# Nanobody substitutions at the interface with a FeoA-like protein

The target is the ferrous iron transporter FeoA-like domain-containing protein from Candidatus Izimaplasma.

Target sequence: MNITDLNKFDKAVIVAFNGIGKEFRSRLMDMGIYENAHVVLLNKLSFGSLYLIEVDDIEICMRKADAIKIEVQK

Starting nanobody sequence, numbered sequentially: QVQLQESGGGLVQAGDSLRLSCTTSGSTSSIDVMGWFRQAPGEEREFGASIVGNEYTKYADSVKGRFTISRDNAKNTVYLQMNSLKAEDTAVYYCAAASNPNLANQNSYDYWGQGTQVTVSS

Folding the sequences together gives this model.
């Protein structure tokens, strides 16, 4: 499953990154987002085109196309 | 490329309200998040507020309840309504924009305006 399969306020663990672009991957790493990080889905916005997640009290916005590439496990 | 232009700064008295505007131009389809940061003299730039799309807002604790961020997509403009202004709100206010930011982290924002001065006299 990926981030887009979560419901609002679901908690999950990041298990893999699939096909994420180089620039976005670098920004995620700089923010401390990595395999085994605990993520909370805070919101699905703009008719499901934007996903707001929380990792270690950091709130990060990403587009659906990028959220699909982040594999998670509940 | 995206350009941001702030306006609406000025000199006001404590307790007054002021509304800042930030107009975006250029390739705005790559922008999902807009934010306001501020820098007082001799201090580091700090987070004020951000808005995701037109739906989700985040505020620094120091301004929560007094400031309201909003966005008019038809005008490509983001606003900061600042109420109950205090002397410690005196700063240069910067508009910022990004697609994938950490909402409160200035280093994750890709585009910046030149700033508008807000001065609150006691």
């Amino acid at each position: 499953m990926n981030i887009t399969d979560l419901n609002k306020f679901d908690k999950a663990v990041i298990v893999a990154f699939n096909g994420i672009g180089k620039e976005f991957r670098s920004r995620l790493m700089d923010m401390g987002i990595y395999e085994n990080a605990h993520v909370v889905l805070l919101n699905k916005l703009s008719f499901g085109s934007l996903y707001l997640i929380e990792v270690d009290d950091i709130e990060i916005c990403m587009r659906k196309a990028d959220a699909i590439k982040i594999e998670v496990q509940k | 490329q995206v350009q941001l232009q702030e306006s609406g700064g000025g000199l006001v008295q404590a307790g007054d309200s002021l509304r800042l505007s930030c107009t975006t131009s250029g390739s705005t389809s790559s922008i999902d998040v807009m934010g306001w940061f501020r820098q007082a003299p001799g201090e580091e730039r700090e987070f004020g507020a951000s808005i995701v799309g037109n739906e989700y807002t985040k505020y620094a604790d120091s301004v929560k309840g007094r400031f309201t961020i909003s966005r008019d997509n038809a005008k490509n403009t983001v606003y900061l309504q600042m109420n109950s202004l205090k002397a410690e709100d005196t700063a240069v206010y910067y508009c910022a924009a990004a697609s994938n930011p950490n909402l409160a982290n200035q280093n994750s924002y890709d585009y910046w305006g030149q700033g508008t001065q807000v001065t609150v006299s006691s």

All structures and binding effects are computed predictions, and none has been tested by experiment.

## CDR1, CDR2 and the target's strands

Step 1, Ser30Thr + Ile31Val + Asp32Phe in the binder's CDR1, leaves predicted affinity about the same. Phe32 lies against target Leu50 and Arg63, as Asp32 does, but cannot form the salt bridge to Arg63. Binder residues 29 to 31 also lose their contacts with that arginine. The larger nonpolar surface may offset these losses. The starting design remains the parent sequence.

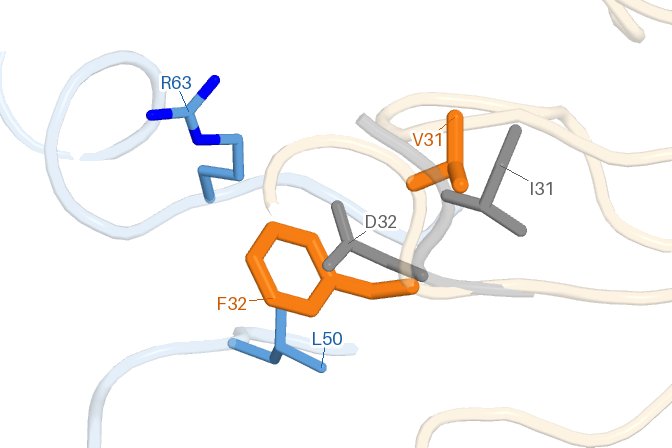
Binder substitutions Asp32Phe and Ile31Val are shown with target Leu50 and Arg63, with old side chains in gray, new ones in orange and target residues in blue. These views use one predicted model apiece and draw its polar contacts as dashes; only those that persist from model to model count as bonds in the text.

Step 2, Tyr56Leu + Ser99Phe, comes out behind in the prediction. In the parent sequence, Tyr56 of CDR2 rests on target Leu45 and Leu52 and hydrogen-bonds to Glu59, while Ser99 of CDR3 only grazes target Cys61. The variant cannot be placed reliably on the target, so its contacts offer no explanation.

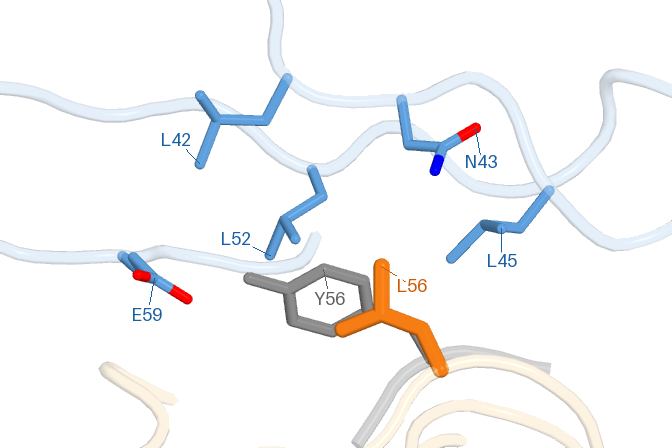
Tyr56Leu is shown with target Leu45, Leu52 and Glu59.

In step 3, Val52Ile + Gly53Thr raises predicted affinity, and the pair is carried forward. Binder Ile52 meets the same target residues as valine, Leu45 and Cys61, and position 53 stays in marginal contact with target Ser46 and Leu50. Isoleucine may fill the nonpolar patch better, or replacing glycine may stiffen the loop, but the contacts do not settle which matters.

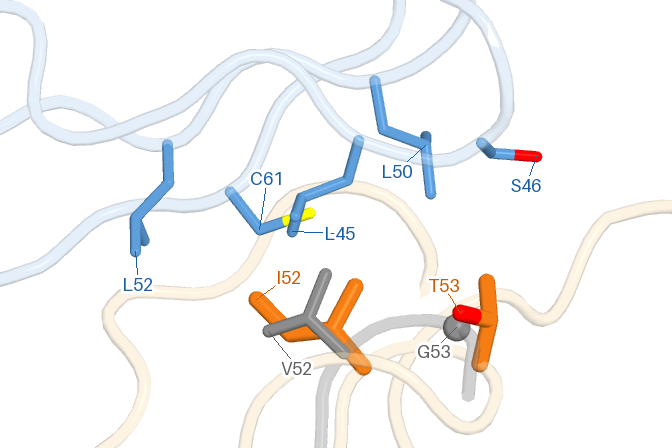
Val52Ile and Gly53Thr are shown with target Leu45, Ser46, Leu50 and Cys61.

Step 4, Ser30Ala + Thr53Ala + Glu55Arg, is predicted to destabilize the complex. Binder Glu55 lies along target Leu45 and accepts a hydrogen bond from the Ser46 backbone, whereas arginine, a donor, loses that bond and only brushes Leu45. Ala30 lacks the backbone hydrogen bond that Ser30 now makes to target Arg63, and Ala53 no longer reaches target Leu50. Any of these losses could contribute.

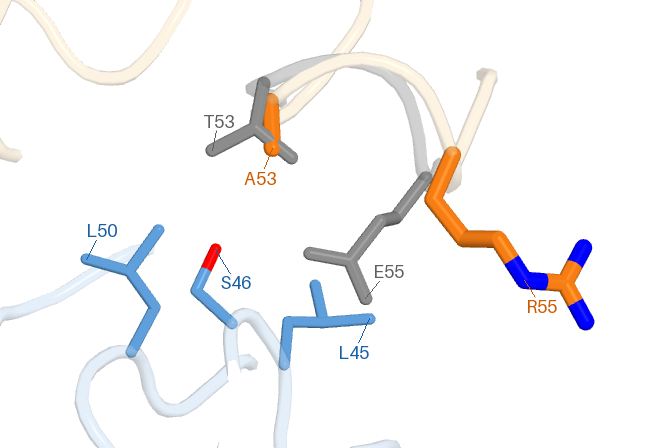
Glu55Arg and Thr53Ala are shown with target Leu45, Ser46 and Leu50.

With Tyr56Phe + Ser99Ala in step 5, predicted affinity falls. Phe56 keeps the ring contact with target Leu52 but, lacking the hydroxyl, neither bonds to nor packs against target Glu59. Ala99 remains as peripheral as serine. The missing hydroxyl is the likelier cause, although this pair does not isolate it.

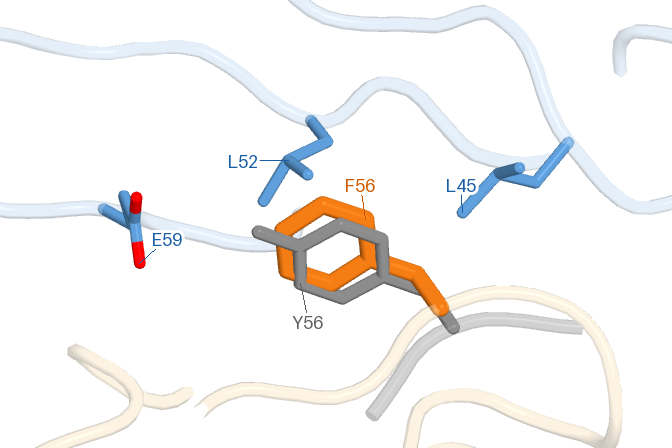
Tyr56Phe is shown with target Leu45, Leu52 and Glu59.

Step 6, Ser30Arg + Tyr56Ile, also lowers predicted affinity. Arg30 preserves the backbone hydrogen bond to target Arg63 but brings like charges close together. Ile56 touches target Leu45 in place of the tyrosine's contacts with Leu52 and Glu59. Both repulsion and the lost tyrosine contacts are plausible costs.

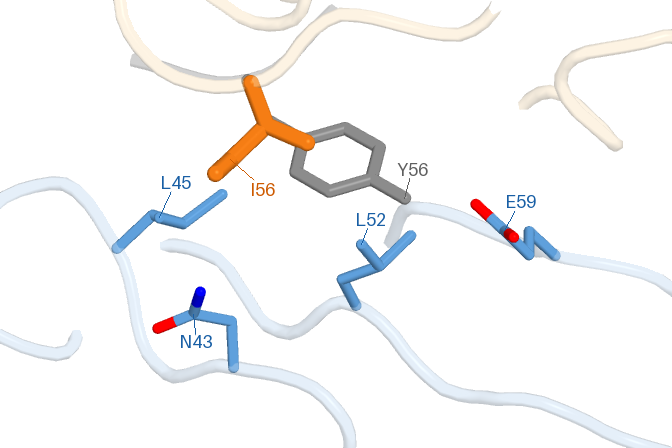
Tyr56Ile is shown with target Asn43, Leu45, Leu52 and Glu59.

In step 7, Thr53Asn + Lys58Ile + Leu103Phe comes out far behind in the prediction. Target Glu59 normally forms a salt bridge with binder Lys58 and a backbone-to-backbone hydrogen bond with binder Leu103, which also meets target Leu52. Isoleucine cannot supply the charge, and phenylalanine may be too bulky. With no dependable model of the bound variant, these remain inferences.

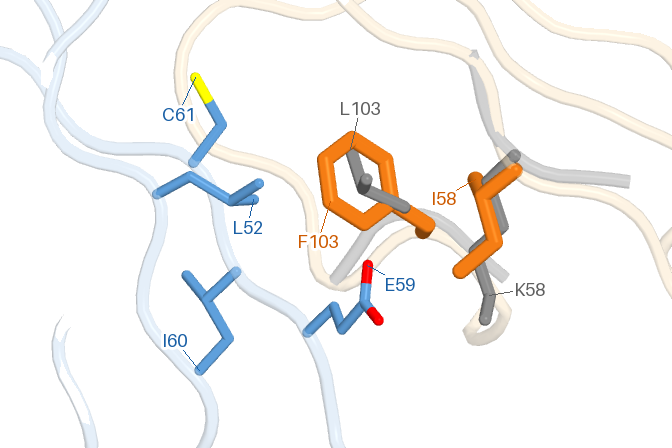
Leu103Phe and Lys58Ile are shown with target Leu52, Glu59, Ile60 and Cys61.

Step 8 makes Tyr56Leu alone, and predicted affinity falls. Leucine settles against target Leu45 and gives up Leu52 and Glu59, and a new hydrogen bond from binder Glu55 to target Ser46 does not compensate. This isolated change suggests that hydrophobicity is insufficient at position 56, where the target presents a carboxylate beside its leucines.

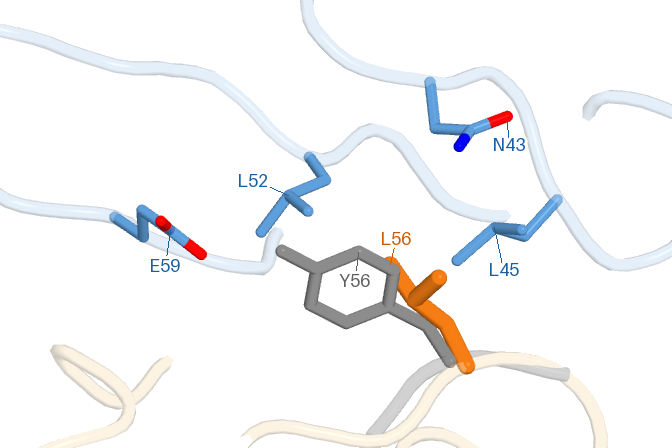
Tyr56Leu is shown with target Asn43, Leu45, Leu52 and Glu59.

Asp32Thr, in step 9, comes out level in the prediction and is not retained. Threonine keeps the contact with target Leu50 and packs against Arg63 instead of forming a salt bridge. As in step 1, a negative charge at binder position 32 appears dispensable.

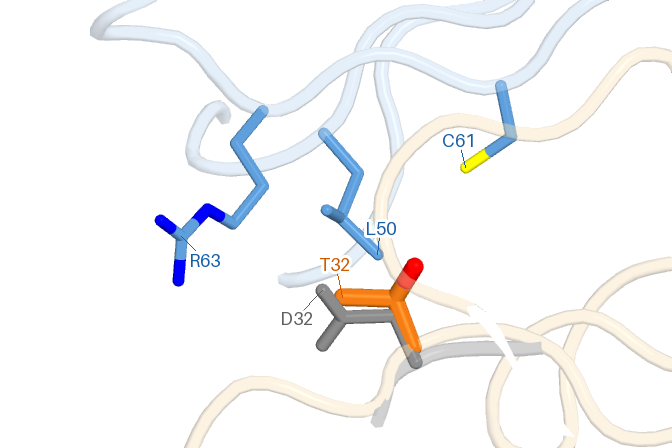
Asp32Thr is shown with target Leu50, Cys61 and Arg63.

Step 10, Ser30Tyr + Ile31Asp + Tyr56Ile, is predicted to destabilize the complex. Tyr30 loses the backbone hydrogen bond to target Arg63, and Asp31 finds no lasting partner. Ile56 again exchanges target Leu52 and Glu59 for Leu45, while binder Asn102 loses its packing against target Met31. The result fits the other Tyr56 replacements, though the cost may be shared.

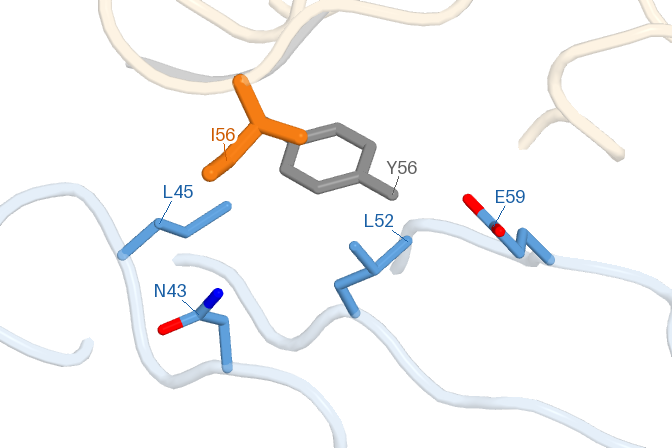
Tyr56Ile is shown with target Asn43, Leu45, Leu52 and Glu59.

## CDR3, CDR2 and the surface from target Met31 to Glu59

In step 11, Ser108Gln lowers predicted affinity. The backbone hydrogen bond to target Arg27 persists, and the longer glutamine reaches target Met31, but binder Asn102 loses its own contact with that methionine. Glutamine may displace a more useful neighbor.

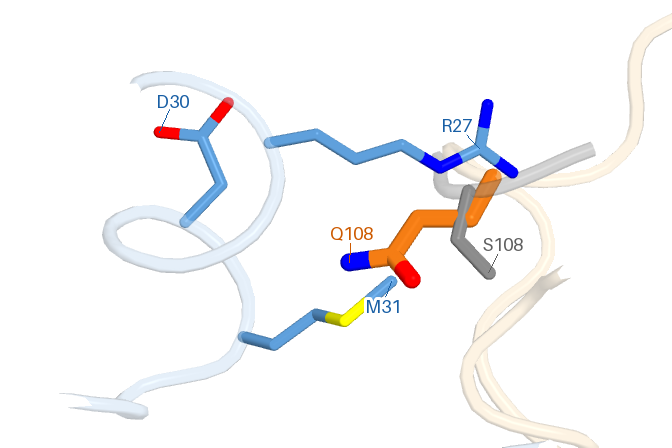
Ser108Gln is shown with target Arg27, Asp30 and Met31.

With Pro101Ala in step 12, predicted affinity rises sharply, and the variant becomes the parent sequence. Alanine preserves the backbone-to-backbone hydrogen bond with target Cys61, and the changes appear around it. Binder Ser99 now packs against target Arg63, and binder Asn102 hydrogen-bonds to the backbone of target Met31. Packing is lost between binder Lys58 and target Glu59, and between binder Asn100 and target Met62. Proline restricts backbone geometry, so its removal plausibly lets CDR3 settle into a better fit.

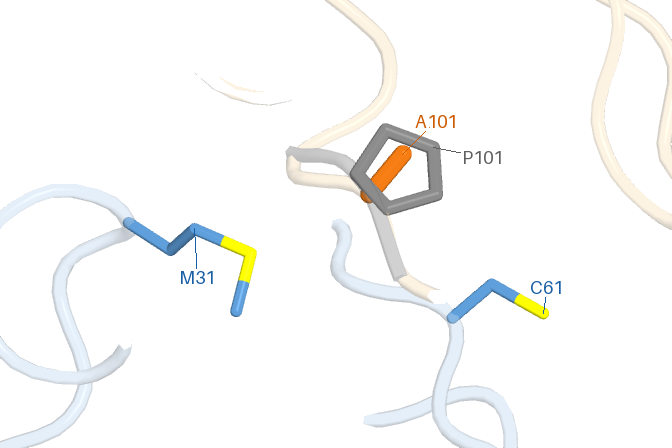
Pro101Ala is shown with target Met31 and Cys61.

Step 13, Asn54Asp, leaves predicted affinity essentially unchanged and is set aside. Neither side chain at this CDR2 position makes a persistent contact with the target, which probably explains why the added charge matters little.

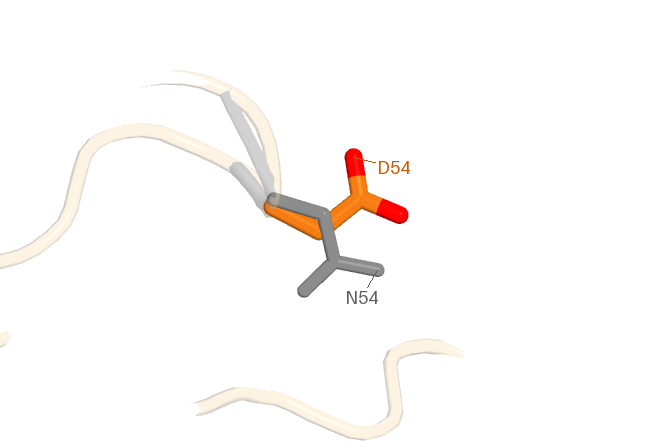
Asn54Asp is shown with no target residue near enough to draw.

Tyr56Arg, in step 14, comes out behind in the prediction. Arginine still touches target Leu52 and forms a salt bridge with Glu59, replacing the tyrosine's hydrogen bond and packing there. Charge pairing seems a poor exchange for a rigid ring with a well-placed hydroxyl, perhaps because arginine is more flexible and costlier to remove from water.

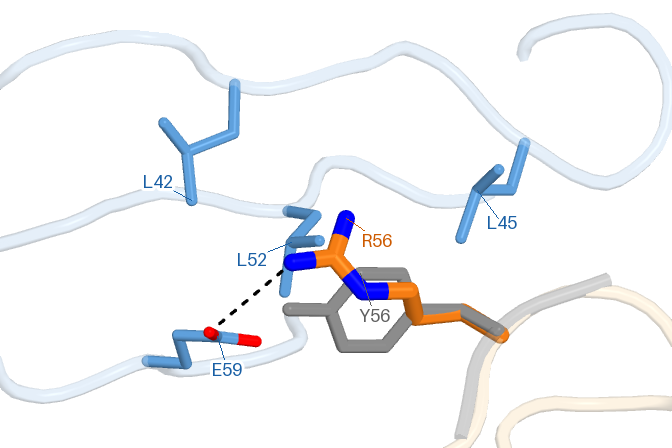
Tyr56Arg is shown with target Leu42, Leu45, Leu52 and Glu59.

In step 15, Ala104Thr is predicted to have little effect on the complex, so the parent sequence stays as it is. Neither residue at this CDR3 position engages the target steadily. Binder Lys58 regains its packing against target Glu59, without evident benefit.

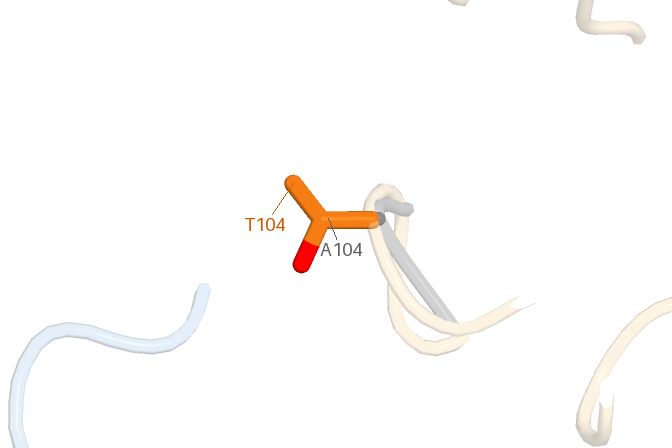
Ala104Thr is shown with no target residue near enough to draw.

Step 16, Glu55Leu + Ser108Pro, is predicted to destabilize the complex severely. Leucine cannot reproduce the hydrogen bond from Glu55 to the backbone of target Ser46. Proline may distort CDR3 where Ser108 bonds through its backbone to target Arg27 and now also touches Met31. The variant's binding geometry is too uncertain to confirm either explanation.

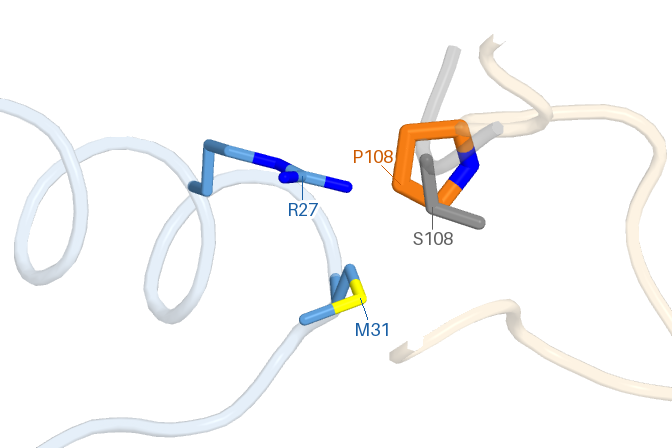
Ser108Pro is shown with target Arg27 and Met31.

With Leu103Gln + Ser108Lys in step 17, predicted affinity falls steeply. A polar side chain replaces the leucine that lies against target Glu59, and a positive charge replaces the serine beside target Arg27 and Met31. Poorer packing and repulsion are both possible, but no reliable bound arrangement emerges to distinguish them.

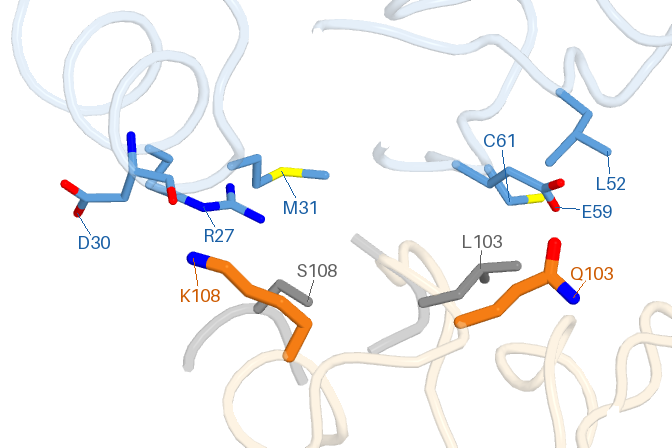
Ser108Lys and Leu103Gln are shown with target Arg27, Met31, Leu52 and Glu59.

## The loops around target Arg63

In step 18, Asp32Tyr + Asn54Asp + Ala104Thr comes out ahead in the prediction, and all three are carried forward. Tyr32 packs against target Leu50 and Arg63, giving up the salt bridge, and binder Ser29 and Ser30 lose their backbone hydrogen bonds to that arginine. Asp54 and Thr104 make no lasting target contact, while binder Lys58 again packs against target Glu59. Because Asn54Asp and Ala104Thr are each neutral alone, the tyrosine is the likeliest contributor. It is not tested alone, however, and the similar Phe32 brings no gain in the combination of step 1.

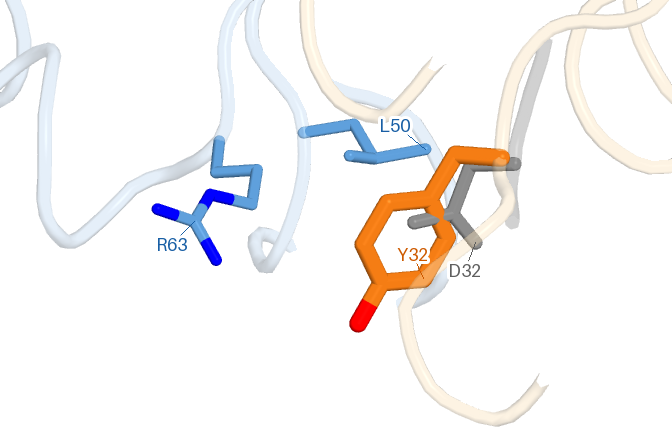
Asp32Tyr is shown with target Leu50 and Arg63.

Step 19, Asn100Pro + Leu103Val, causes a large fall in predicted affinity. Pro100 still touches target Met31 and Met62 and gains a backbone hydrogen bond to Arg27, but it loses the asparagine's bonds to target Asp66 and the Arg63 backbone. Val103 retains the leucine's contacts with target Glu59. Target Met31 loses its hydrogen bond with binder Asn102 and its packing with binder Ser108, and new contacts from binder Tyr32 to target Cys61 and Met62 do not compensate. The disrupted hydrogen bonding suggests proline as the main cause, though a cost from valine cannot be excluded.

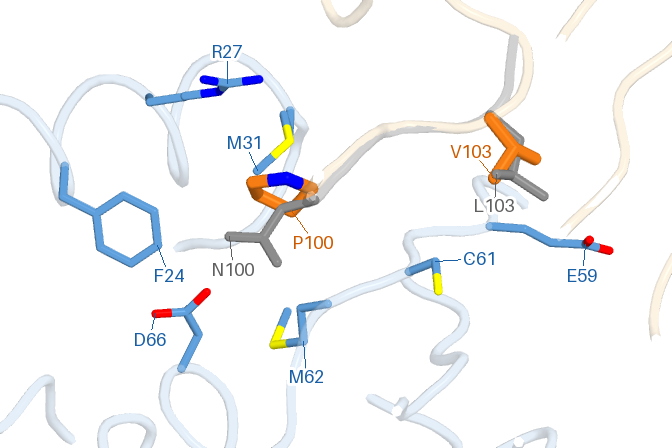
Asn100Pro and Leu103Val are shown with target Arg27, Met31, Glu59, Met62 and Asp66.

## The interface as a whole

The best design is that of step 18, which comes out far ahead of the start in the prediction and has a confidently modeled interface. It carries Asp32Tyr + Val52Ile + Gly53Thr + Asn54Asp + Pro101Ala + Ala104Thr.

Final sequence: QVQLQESGGGLVQAGDSLRLSCTTSGSTSSIYVMGWFRQAPGEEREFGASIITDEYTKYADSVKGRFTISRDNAKNTVYLQMNSLKAEDTAVYYCAAASNANLTNQNSYDYWGQGTQVTVSS

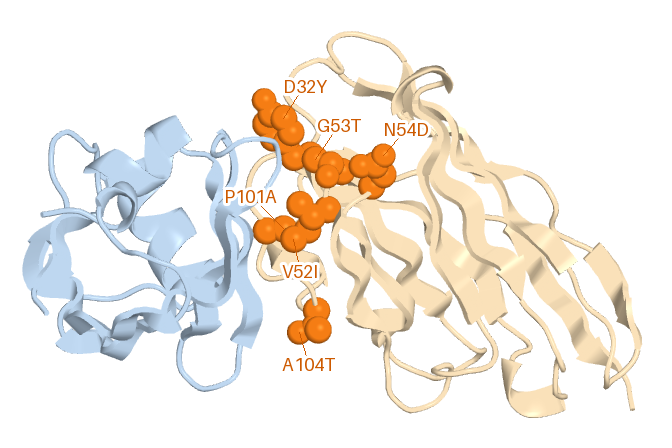
The whole complex is shown with the target in pale blue, the binder in pale orange and side chains that differ from the start as orange spheres.

The predictions favor a CDR3 that pairs its backbone with the target strand at Glu59 and Cys61, through binder Leu103 and Ala101. Alanine in place of proline at 101 gives the clearest predicted gain from a single substitution. Nearby, short polar side chains suit the surface: binder Asn100 bonds to target Asp66 and the Arg63 backbone, while binder Asn102 and Ser108 share target Met31.

In CDR2, the predictions favor tyrosine at 56, with its ring on target Leu52 and its hydroxyl at Glu59. The preferred design also has a positive Lys58 paired with that glutamate, an acceptor at Glu55 for the target's Ser46 backbone, and a nonpolar Ile52, introduced with Thr53, over target Leu45 and Cys61. In CDR1, nonpolar Val33 meets target Cys61, and position 32 appears to need packing against target Leu50 and Arg63 more than it needs charge. Binder positions 54 and 104 tolerate the modest changes tried.

The predictions argue against replacing binder Tyr56, even with a residue that forms a salt bridge, and against lengthening Ser108. On the less direct evidence of combined substitutions, they also disfavor proline at 100 or 108, positive charges beside target Arg27 or Arg63, and the loss of binder Glu55, Lys58 or Leu103.